# Designing a nanobody against a Roadblock/LAMTOR2 domain protein

The target is a bacterial Roadblock/LAMTOR2 domain-containing protein.

Target sequence: MAKLDQLIREIQTELGADFLYMEVVGSDGLSIAGANLTSLDVAAVAARLTMVVKLAGKVADKLNLGEVEENLITVDKGYSLMHELGDGSYFVVLGLARDAALGVARMLMKDYSEQLWDAIPR

Starting nanobody, numbered sequentially along the chain: EVQLVESGGGLVQAGESLRLSCAASGSTSPIKRAGWYRQPPGKQREGVAAIKSNGSTHYAESVKGRFAISKANAKNTVYLQMNSLRPEDTAVYYCKVMIDNDYYWGQGTQVTVSS

This is the structural model for those sequences.
């Protein structure tokens, strides 16, 4: 838990004002660790977004599109970026401000994905 | 009902190799993704290796270059080849597989590496 919290804080620092929230979530919808600068119940949001991640996987499989690498929901108030970790049984939900540079966020998810997966307490 | 059977564990000397197997039964659908996890004595379970349906792999830093994950689709089986074993690799090893977009855990197999 302490290592995972440290990695989340590093990502938060790198994103600065673009960072709204981050949650590491199991495929069962249960939150493991996170940081939240909003009034949202991010654990509840992450649980619901687990259904989105699962459905995207089913669609990609049914249509033979290959492995899903990310899901992105763009709304008026920002982005929700979902990035799978390791074997895909865990994923990150990263909430970003509407004017965020998605390229930086995507780079951070790639750069940190191995460390995040390794740090999940199991 | 999906059932996983891990095998291939045991007691070996440092420097030797083992191959773990994880076979799925009770399912008509193939394993699409898999991971190996281990729980060392007195420690939390940790990730070891992962493989996705496109063949991409991930390894924990402590096992890179020594361990290799693979899957045999025809046998609905996942493997972990463990080379150059060290005493710190001693743990109960668990497979975790994705079938039909759901994840299932194996029961675990003991690997003990003596110096």
């Amino acid at each position: 838990m302490a290592k995972l919290d440290q990695l989340i804080r590093e990502i938060q620092t790198e994103l600065g004002a673009d960072f709204l929230y981050m949650e590491v979530v199991g495929s069962d919808g249960l939150s493991i660790a996170g940081a939240n600068l909003t009034s949202l119940d991010v654990a509840a949001v992450a649980a619901r977004l687990t259904m989105v991640v699962k459905l995207a996987g089913k669609v990609a499989d049914k249509l033979n599109l290959g492995e899903v690498e990310e899901n992105l929901i763009t709304v008026d108030k920002g982005y929700s970026l979902m990035h799978e970790l390791g074997d895909g049984s865990y994923f990150v939900v990263l909430g970003l401000a509407r004017d965020a540079a998605l390229g930086v966020a995507r780079m951070l998810m790639k750069d940190y994905s191995e460390q995040l997966w390794d740090a999940i307490p199991r | 009902e999906v059932q996983l059977v891990e095998s291939g564990g045991g007691l070996v000397q440092a420097g030797e190799s083992l191959r773990l197997s994880c076979a799925a039964s009770g399912s008509t659908s193939p394993i699409k993704r898999a991971g190996w996890y281990r729980q060392p004595p007195g420690k939390q379970r940790e990730g070891v290796a992962a493989i996705k349906s496109n063949g991409s792999t991930h390894y924990a830093e402590s096992v890179k270059g020594r361990f290799a994950i693979s899957k045999a689709n025809a046998k609905n089986t996942v493997y972990l080849q463990m080379n150059s074993l060290r005493p710190e690799d001693t743990a109960v090893y668990y497979c975790k597989v994705m079938i039909d977009n759901d994840y299932y855990w194996g029961q675990g197999t003991q690997v003990t590496v003596s110096s």

All structures and binding changes here are computed predictions, and none has been checked by measurement.

## 1. What does p.Ala34Met/p.Ser53Thr do?

In the binder's CDR1, Ala34 grazes the target's Asp87, while Ser53 in CDR2 hydrogen-bonds to the target's Glu67. The candidate is predicted to bind far worse than the starting design, which remains the baseline. No reliable complex emerges. Methionine may crowd the interface, but either mutation could be responsible.

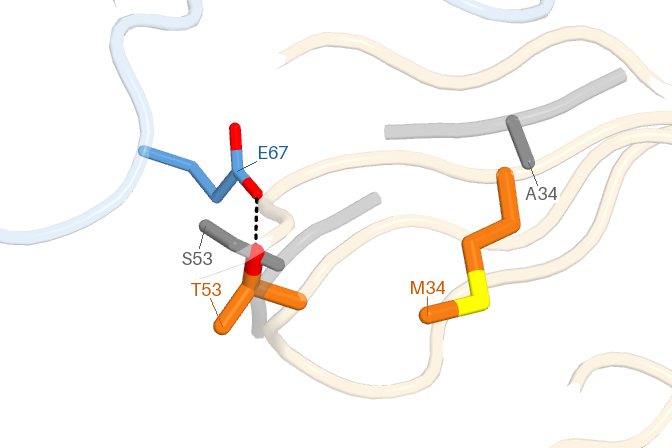
Close-up of p.Ala34Met/p.Ser53Thr near Glu67, with old side chains gray, new ones orange and target residues blue. These views use one predicted model apiece and draw its polar contacts as dashes; the discussion ignores those that don't recur across predictions.

## 2. How does p.Lys32Tyr/p.Ser53Phe fare?

Lys32 in CDR1 forms a salt bridge with the target's Asp61, and Ser53 bonds to its Glu67. The modelled interaction gets much weaker, with no dependable placement. Tyrosine cannot supply lysine's positive charge, a plausible cause that this pair does not isolate.

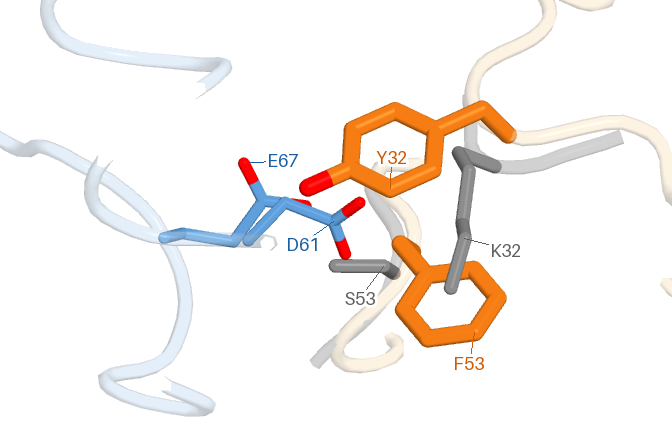
p.Lys32Tyr/p.Ser53Phe with target Asp61 and Glu67.

## 3. What follows from p.Arg33Lys/p.His58Phe?

Arg33 in CDR1 forms salt bridges with the target's Glu67 and Glu84. His58 in CDR2 rests on target Glu114 and Trp117 and hydrogen-bonds to Asp118. This candidate is predicted to bind better and becomes the baseline.

Lys33 keeps both bridges and lies against target Glu84 and Asp87, while Phe58 meets Gly86 and Glu114. The binder's Tyr59 and Glu61 gain backbone hydrogen bonds to target Glu114 and Asp118, respectively. The pair may let the binder seat more closely without giving up its salt bridges.

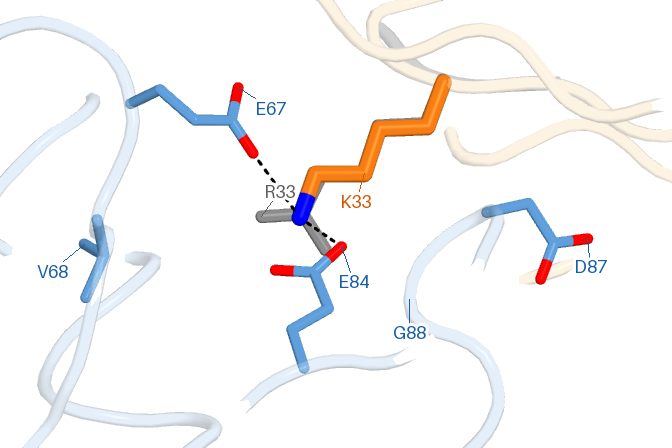
p.Arg33Lys with target Glu67, Glu84 and Asp87.

## 4. What happens with p.Ser53Tyr/p.Tyr59Phe?

In CDR2, Ser53 hydrogen-bonds to the target's Glu67, and Tyr59 makes its backbone bond to Glu114. Predicted binding is about the same, so the baseline stays. Tyr53 now holds Glu67 through a backbone bond, and Phe59 retains the Glu114 bond. Position 53 apparently has room for a ring, which casts more suspicion on p.Lys32Tyr in candidate 2.

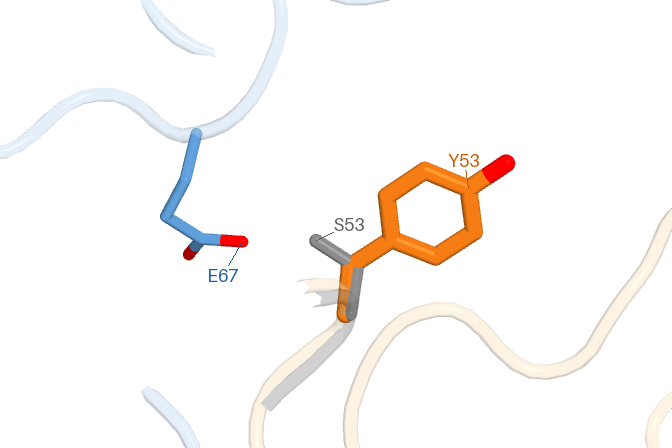
p.Ser53Tyr with target Glu67.

## 5. How does p.Thr57Val/p.Phe58Ile compare?

Thr57 in CDR2 brushes the target's Glu114, and Phe58 lies against Gly86 and Glu114. The modelled interaction gets weaker. Ile58 keeps both partners, but Val57 finds none. The backbone bonds at binder positions 59 and 61 vanish, as does Lys52's packing against target Glu67, suggesting that the substitutions shift CDR2.

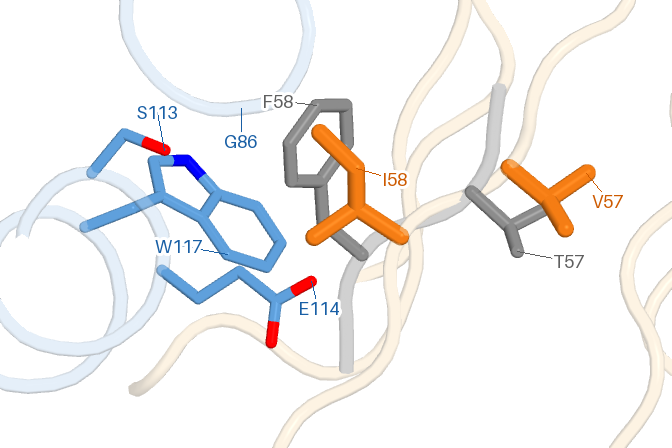
p.Thr57Val/p.Phe58Ile with target Gly86, Glu114 and Trp117.

## 6. What does p.Ala50Asn/p.Asn54His change?

In CDR2, Ala50 nestles against the target's Gly86, Asp87 and Trp117, and Asn54 leans on Glu67. The pair is predicted to bind far worse, and its position on the target becomes uncertain. Alanine's niche may be too tight for asparagine, although His54 could contribute.

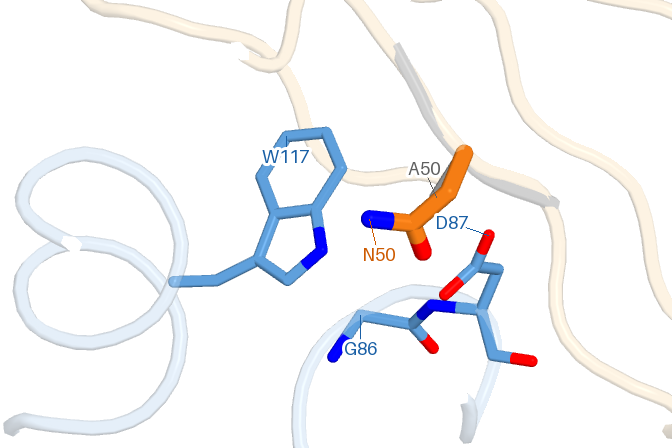
p.Ala50Asn laid onto the baseline pose, with target Gly86, Asp87 and Trp117.

## 7. What comes of p.Lys33Leu/p.Tyr103Asn?

Lys33 bridges the target's Glu67 and Glu84. Tyr103 in CDR3 covers target Ser27, Gly88 and Ser89 and hydrogen-bonds to the backbone from Asp87 to Ser89. The modelled interaction gets far weaker, leaving no convincing complex. Losing either the charge or the broad ring could explain this.

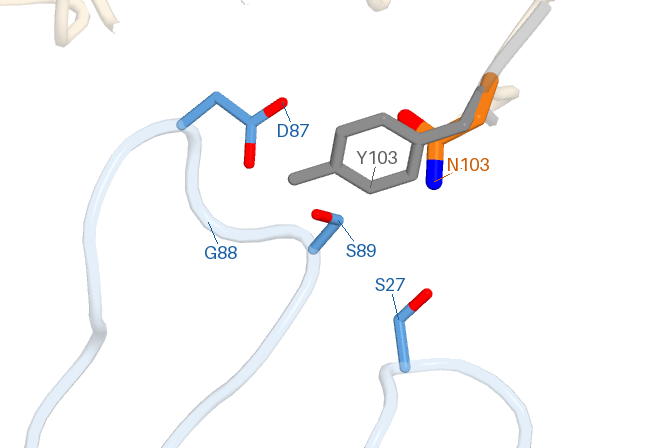
p.Tyr103Asn laid onto the baseline pose, with target Ser27, Asp87, Gly88 and Ser89.

## 8. What is the effect of p.Gly35Glu?

Gly35 in CDR1 only skims the target's Asp87. With glutamate, the binder is predicted to bind much worse and cannot be placed reliably. The mutation probably forces both bulk and negative charge against an acidic loop.

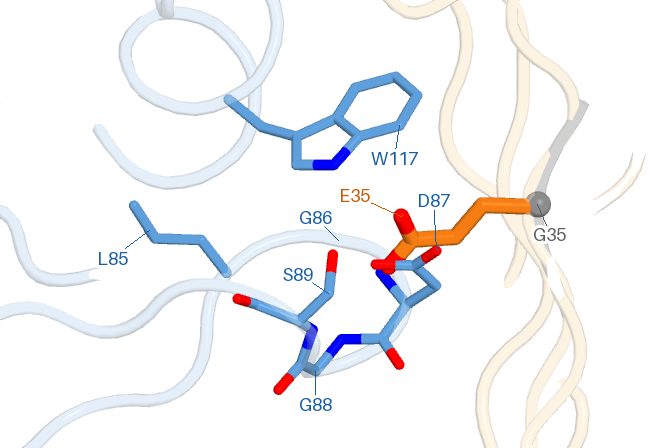
p.Gly35Glu laid onto the baseline pose, with target Leu85 to Ser89 and Trp117.

## 9. How does p.Tyr59Asp/p.Tyr103Leu perform?

Tyr59 makes a backbone bond to the target's Glu114, and Tyr103 spans Ser27, Gly88 and Ser89. Predicted binding is far worse. Asp59 loses contact, Leu103 reaches only Ser89, and the binder's Glu61 releases target Asp118. New packing by binder Lys32, Tyr37 and Met98 does not compensate. Both missing rings may matter, as may an acid near Glu114.

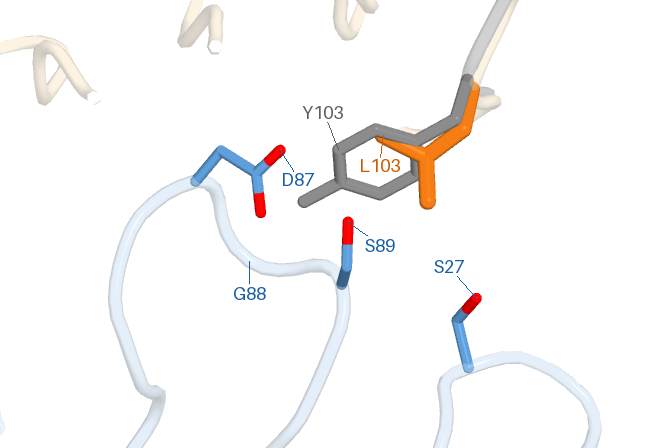
p.Tyr103Leu with target Ser27, Asp87, Gly88 and Ser89.

## 10. What does p.Asn54Asp do?

Asn54 rests against the target's Glu67. The modelled interaction gets weaker, and Asp54 scarcely reaches that residue. Since the two side chains are similar in size, repulsion between carboxylates is the likely reason.

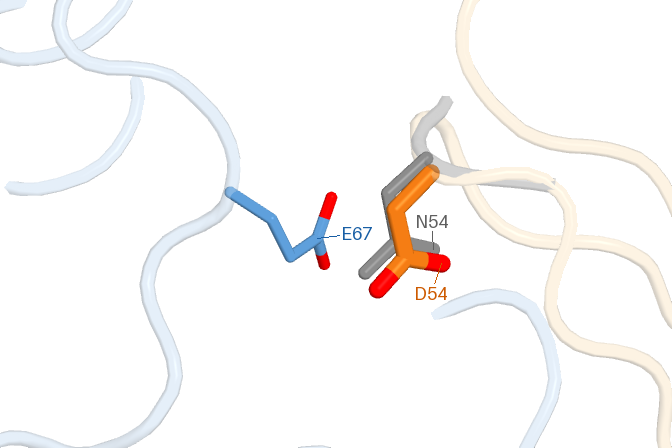
p.Asn54Asp with target Glu67.

## 11. What happens with p.Lys52Arg/p.Tyr103Phe?

Lys52 in CDR2 lies along the target's Glu67 and Glu84, while Tyr103 packs and hydrogen-bonds at the Asp87 to Ser89 loop. The modelled interaction gets stronger, making this candidate the baseline.

Arg52 keeps its packing and adds hydrogen bonds to the target backbone at Glu84 and Gly86. Phe103 still covers Gly88 and Ser89 but makes no hydrogen bonds. Binder Tyr37 loses its bond to target Ser89, and Phe58 leaves Glu114. Arginine's extra donors may outweigh these losses, though neither mutation is tested alone.

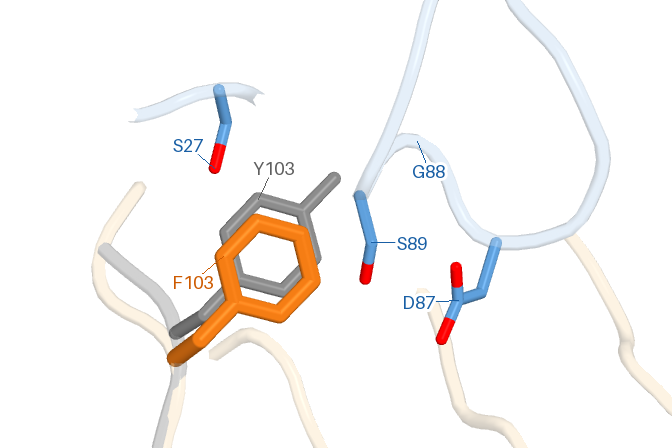
p.Tyr103Phe with target Ser27, Asp87, Gly88 and Ser89.

## 12. How does p.Thr28Asn fare?

Thr28 in CDR1 has no lasting contact with the target. The modelled interaction is essentially unchanged, and the baseline stays. Asn28 also finds no partner, so this position probably lies outside the interface. A new hydrogen bond from binder Asn101 to target Asp61 brings no clear benefit.

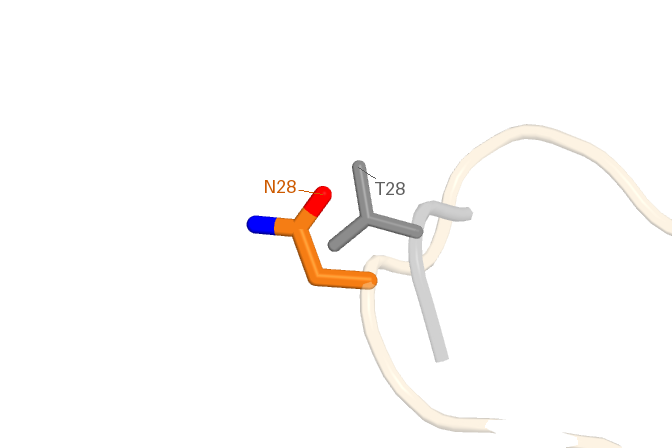
p.Thr28Asn, with no target residue close enough to draw.

## 13. What follows from p.Arg52Tyr?

Arg52 lies against the target's Glu67 and Glu84 and bonds to the backbone of Glu84 and Gly86. This candidate is predicted to bind far worse, with no trustworthy arrangement. The acidic patch appears to need a flexible, positive side chain, and tyrosine is neither.

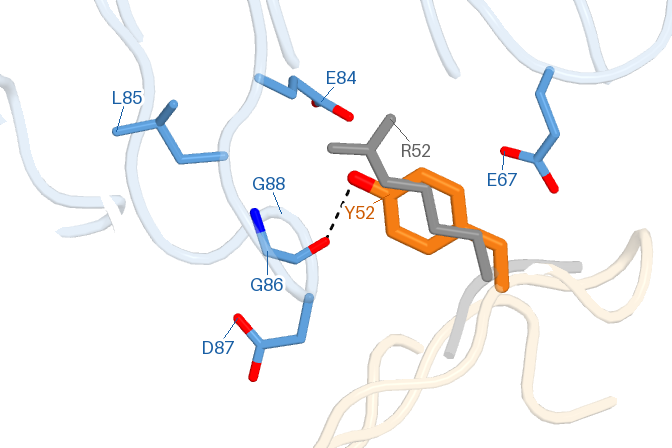
p.Arg52Tyr with target Glu67, Glu84 and Gly86.

## 14. What does p.Ala50Lys/p.Arg52Asn change?

Ala50 fits against the target's Gly86, Asp87 and Trp117, and Arg52 engages Glu67, Glu84 and Gly86. The modelled interaction gets much weaker, and no clear binding mode remains. Lysine may overfill alanine's niche, while asparagine lacks arginine's reach and charge. Either could suffice.

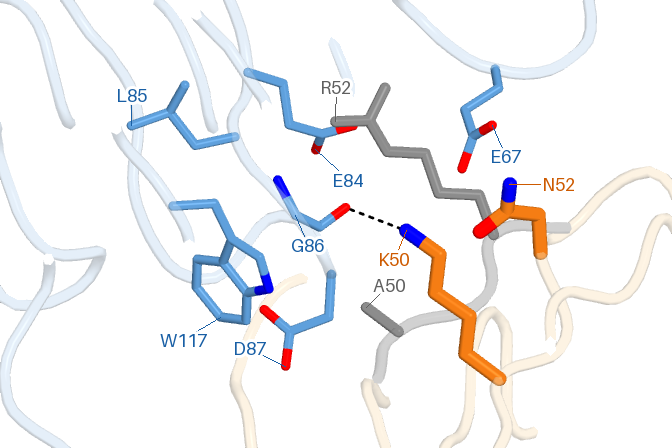
p.Ala50Lys/p.Arg52Asn with target Glu67, Glu84, Gly86, Asp87 and Trp117.

## 15. How does p.Phe58Met compare?

Phe58 now rests only on the target's Gly86. Methionine is predicted to bind worse, even though it also reaches target Ser113, Glu114 and Trp117, and binder Tyr37 regains its bond to Ser89. Binder Asp100 moves near target Asp61, which may cost something, or a rigid ring may simply fit better.

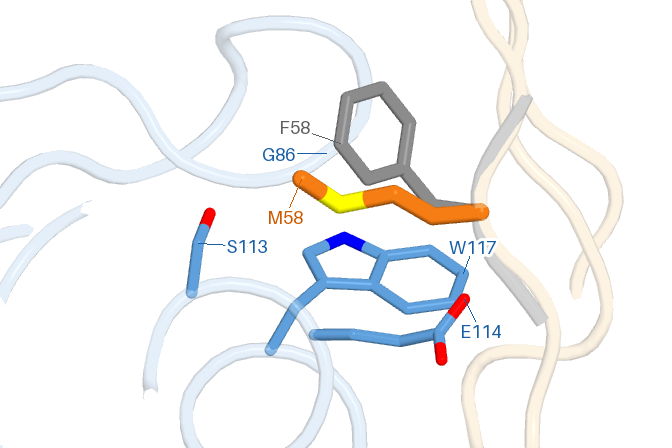
p.Phe58Met with target Gly86, Ser113, Glu114 and Trp117.

## 16. What is the effect of p.Asn101Glu?

Asn101 in CDR3 leans on the target's helical Lys58. The modelled interaction gets stronger, and the mutation joins the baseline. Glu101 lies against target Gly57 and Lys58, while binder Lys32 gains packing on Asp61 and a hydrogen bond to Gly57's backbone. These contacts, perhaps with attraction to Lys58, seem to outweigh having Glu101 near the like-charged Asp61.

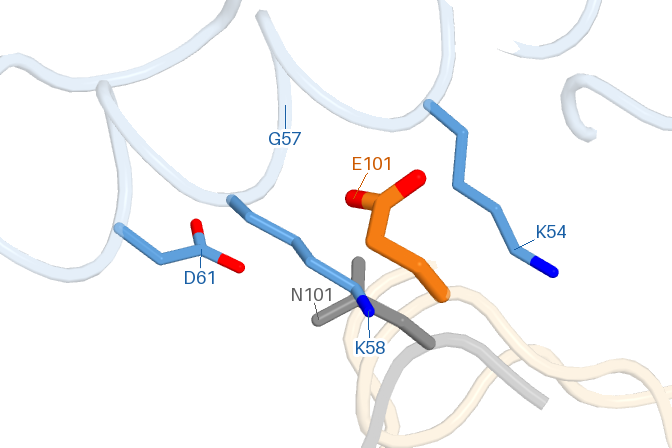
p.Asn101Glu with target Lys54, Gly57, Lys58 and Asp61.

## 17. What comes of p.Tyr59Ser?

Tyr59 makes its backbone bond to the target's Glu114. The candidate is predicted to bind worse. Ser59 loses contact, and binder Lys32, Arg52 and Glu61 lose bonds to target Gly57, Glu84 and Asp118, respectively, despite new bonds from binder Tyr37, Ser53 and Asn54. Phenylalanine preserves the Glu114 bond whereas aspartate and serine do not, so a ring probably helps position this backbone.

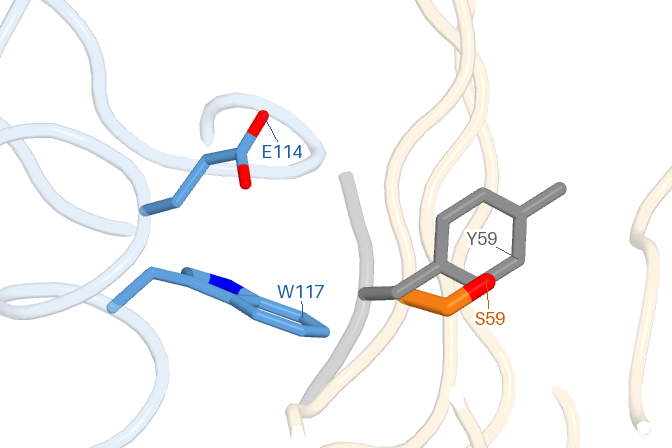
p.Tyr59Ser with target Glu114 and Trp117.

## The resulting design

Candidate 16 is the best overall, carrying p.Arg33Lys/p.Lys52Arg/p.His58Phe/p.Asn101Glu/p.Tyr103Phe. It is predicted to bind far better than the starting nanobody, with a confidently modelled interface.

Final sequence: EVQLVESGGGLVQAGESLRLSCAASGSTSPIKKAGWYRQPPGKQREGVAAIRSNGSTFYAESVKGRFAISKANAKNTVYLQMNSLRPEDTAVYYCKVMIDEDFYWGQGTQVTVSS

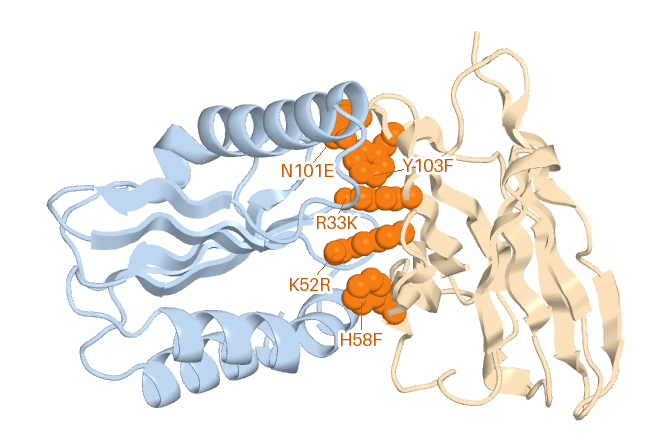
The final complex, with the target pale blue, the binder pale orange and mutated side chains as orange spheres.

## What this target wants from a binder

The predictions favor positive side chains facing the target's acids: binder Lys32 at Asp61, Lys33 and Arg52 at Glu67 and Glu84, and framework Lys64 at Glu114. Glu101 suits the helix around target Lys58.

They also favor small residues at binder positions 35 and probably 50, beside target Asp87, and aromatic rings at 58, 59 and 103, where the last two need no hydroxyl. Framework Tyr37 and Arg45, never varied, pack against target Arg122, with Tyr37 also meeting Trp117. Positions 28 and 53 appear more tolerant.

The models argue against acids at binder positions 35 and 54, removing the positive charge at 52 and probably at 32 and 33, and replacing those rings with non-aromatic side chains.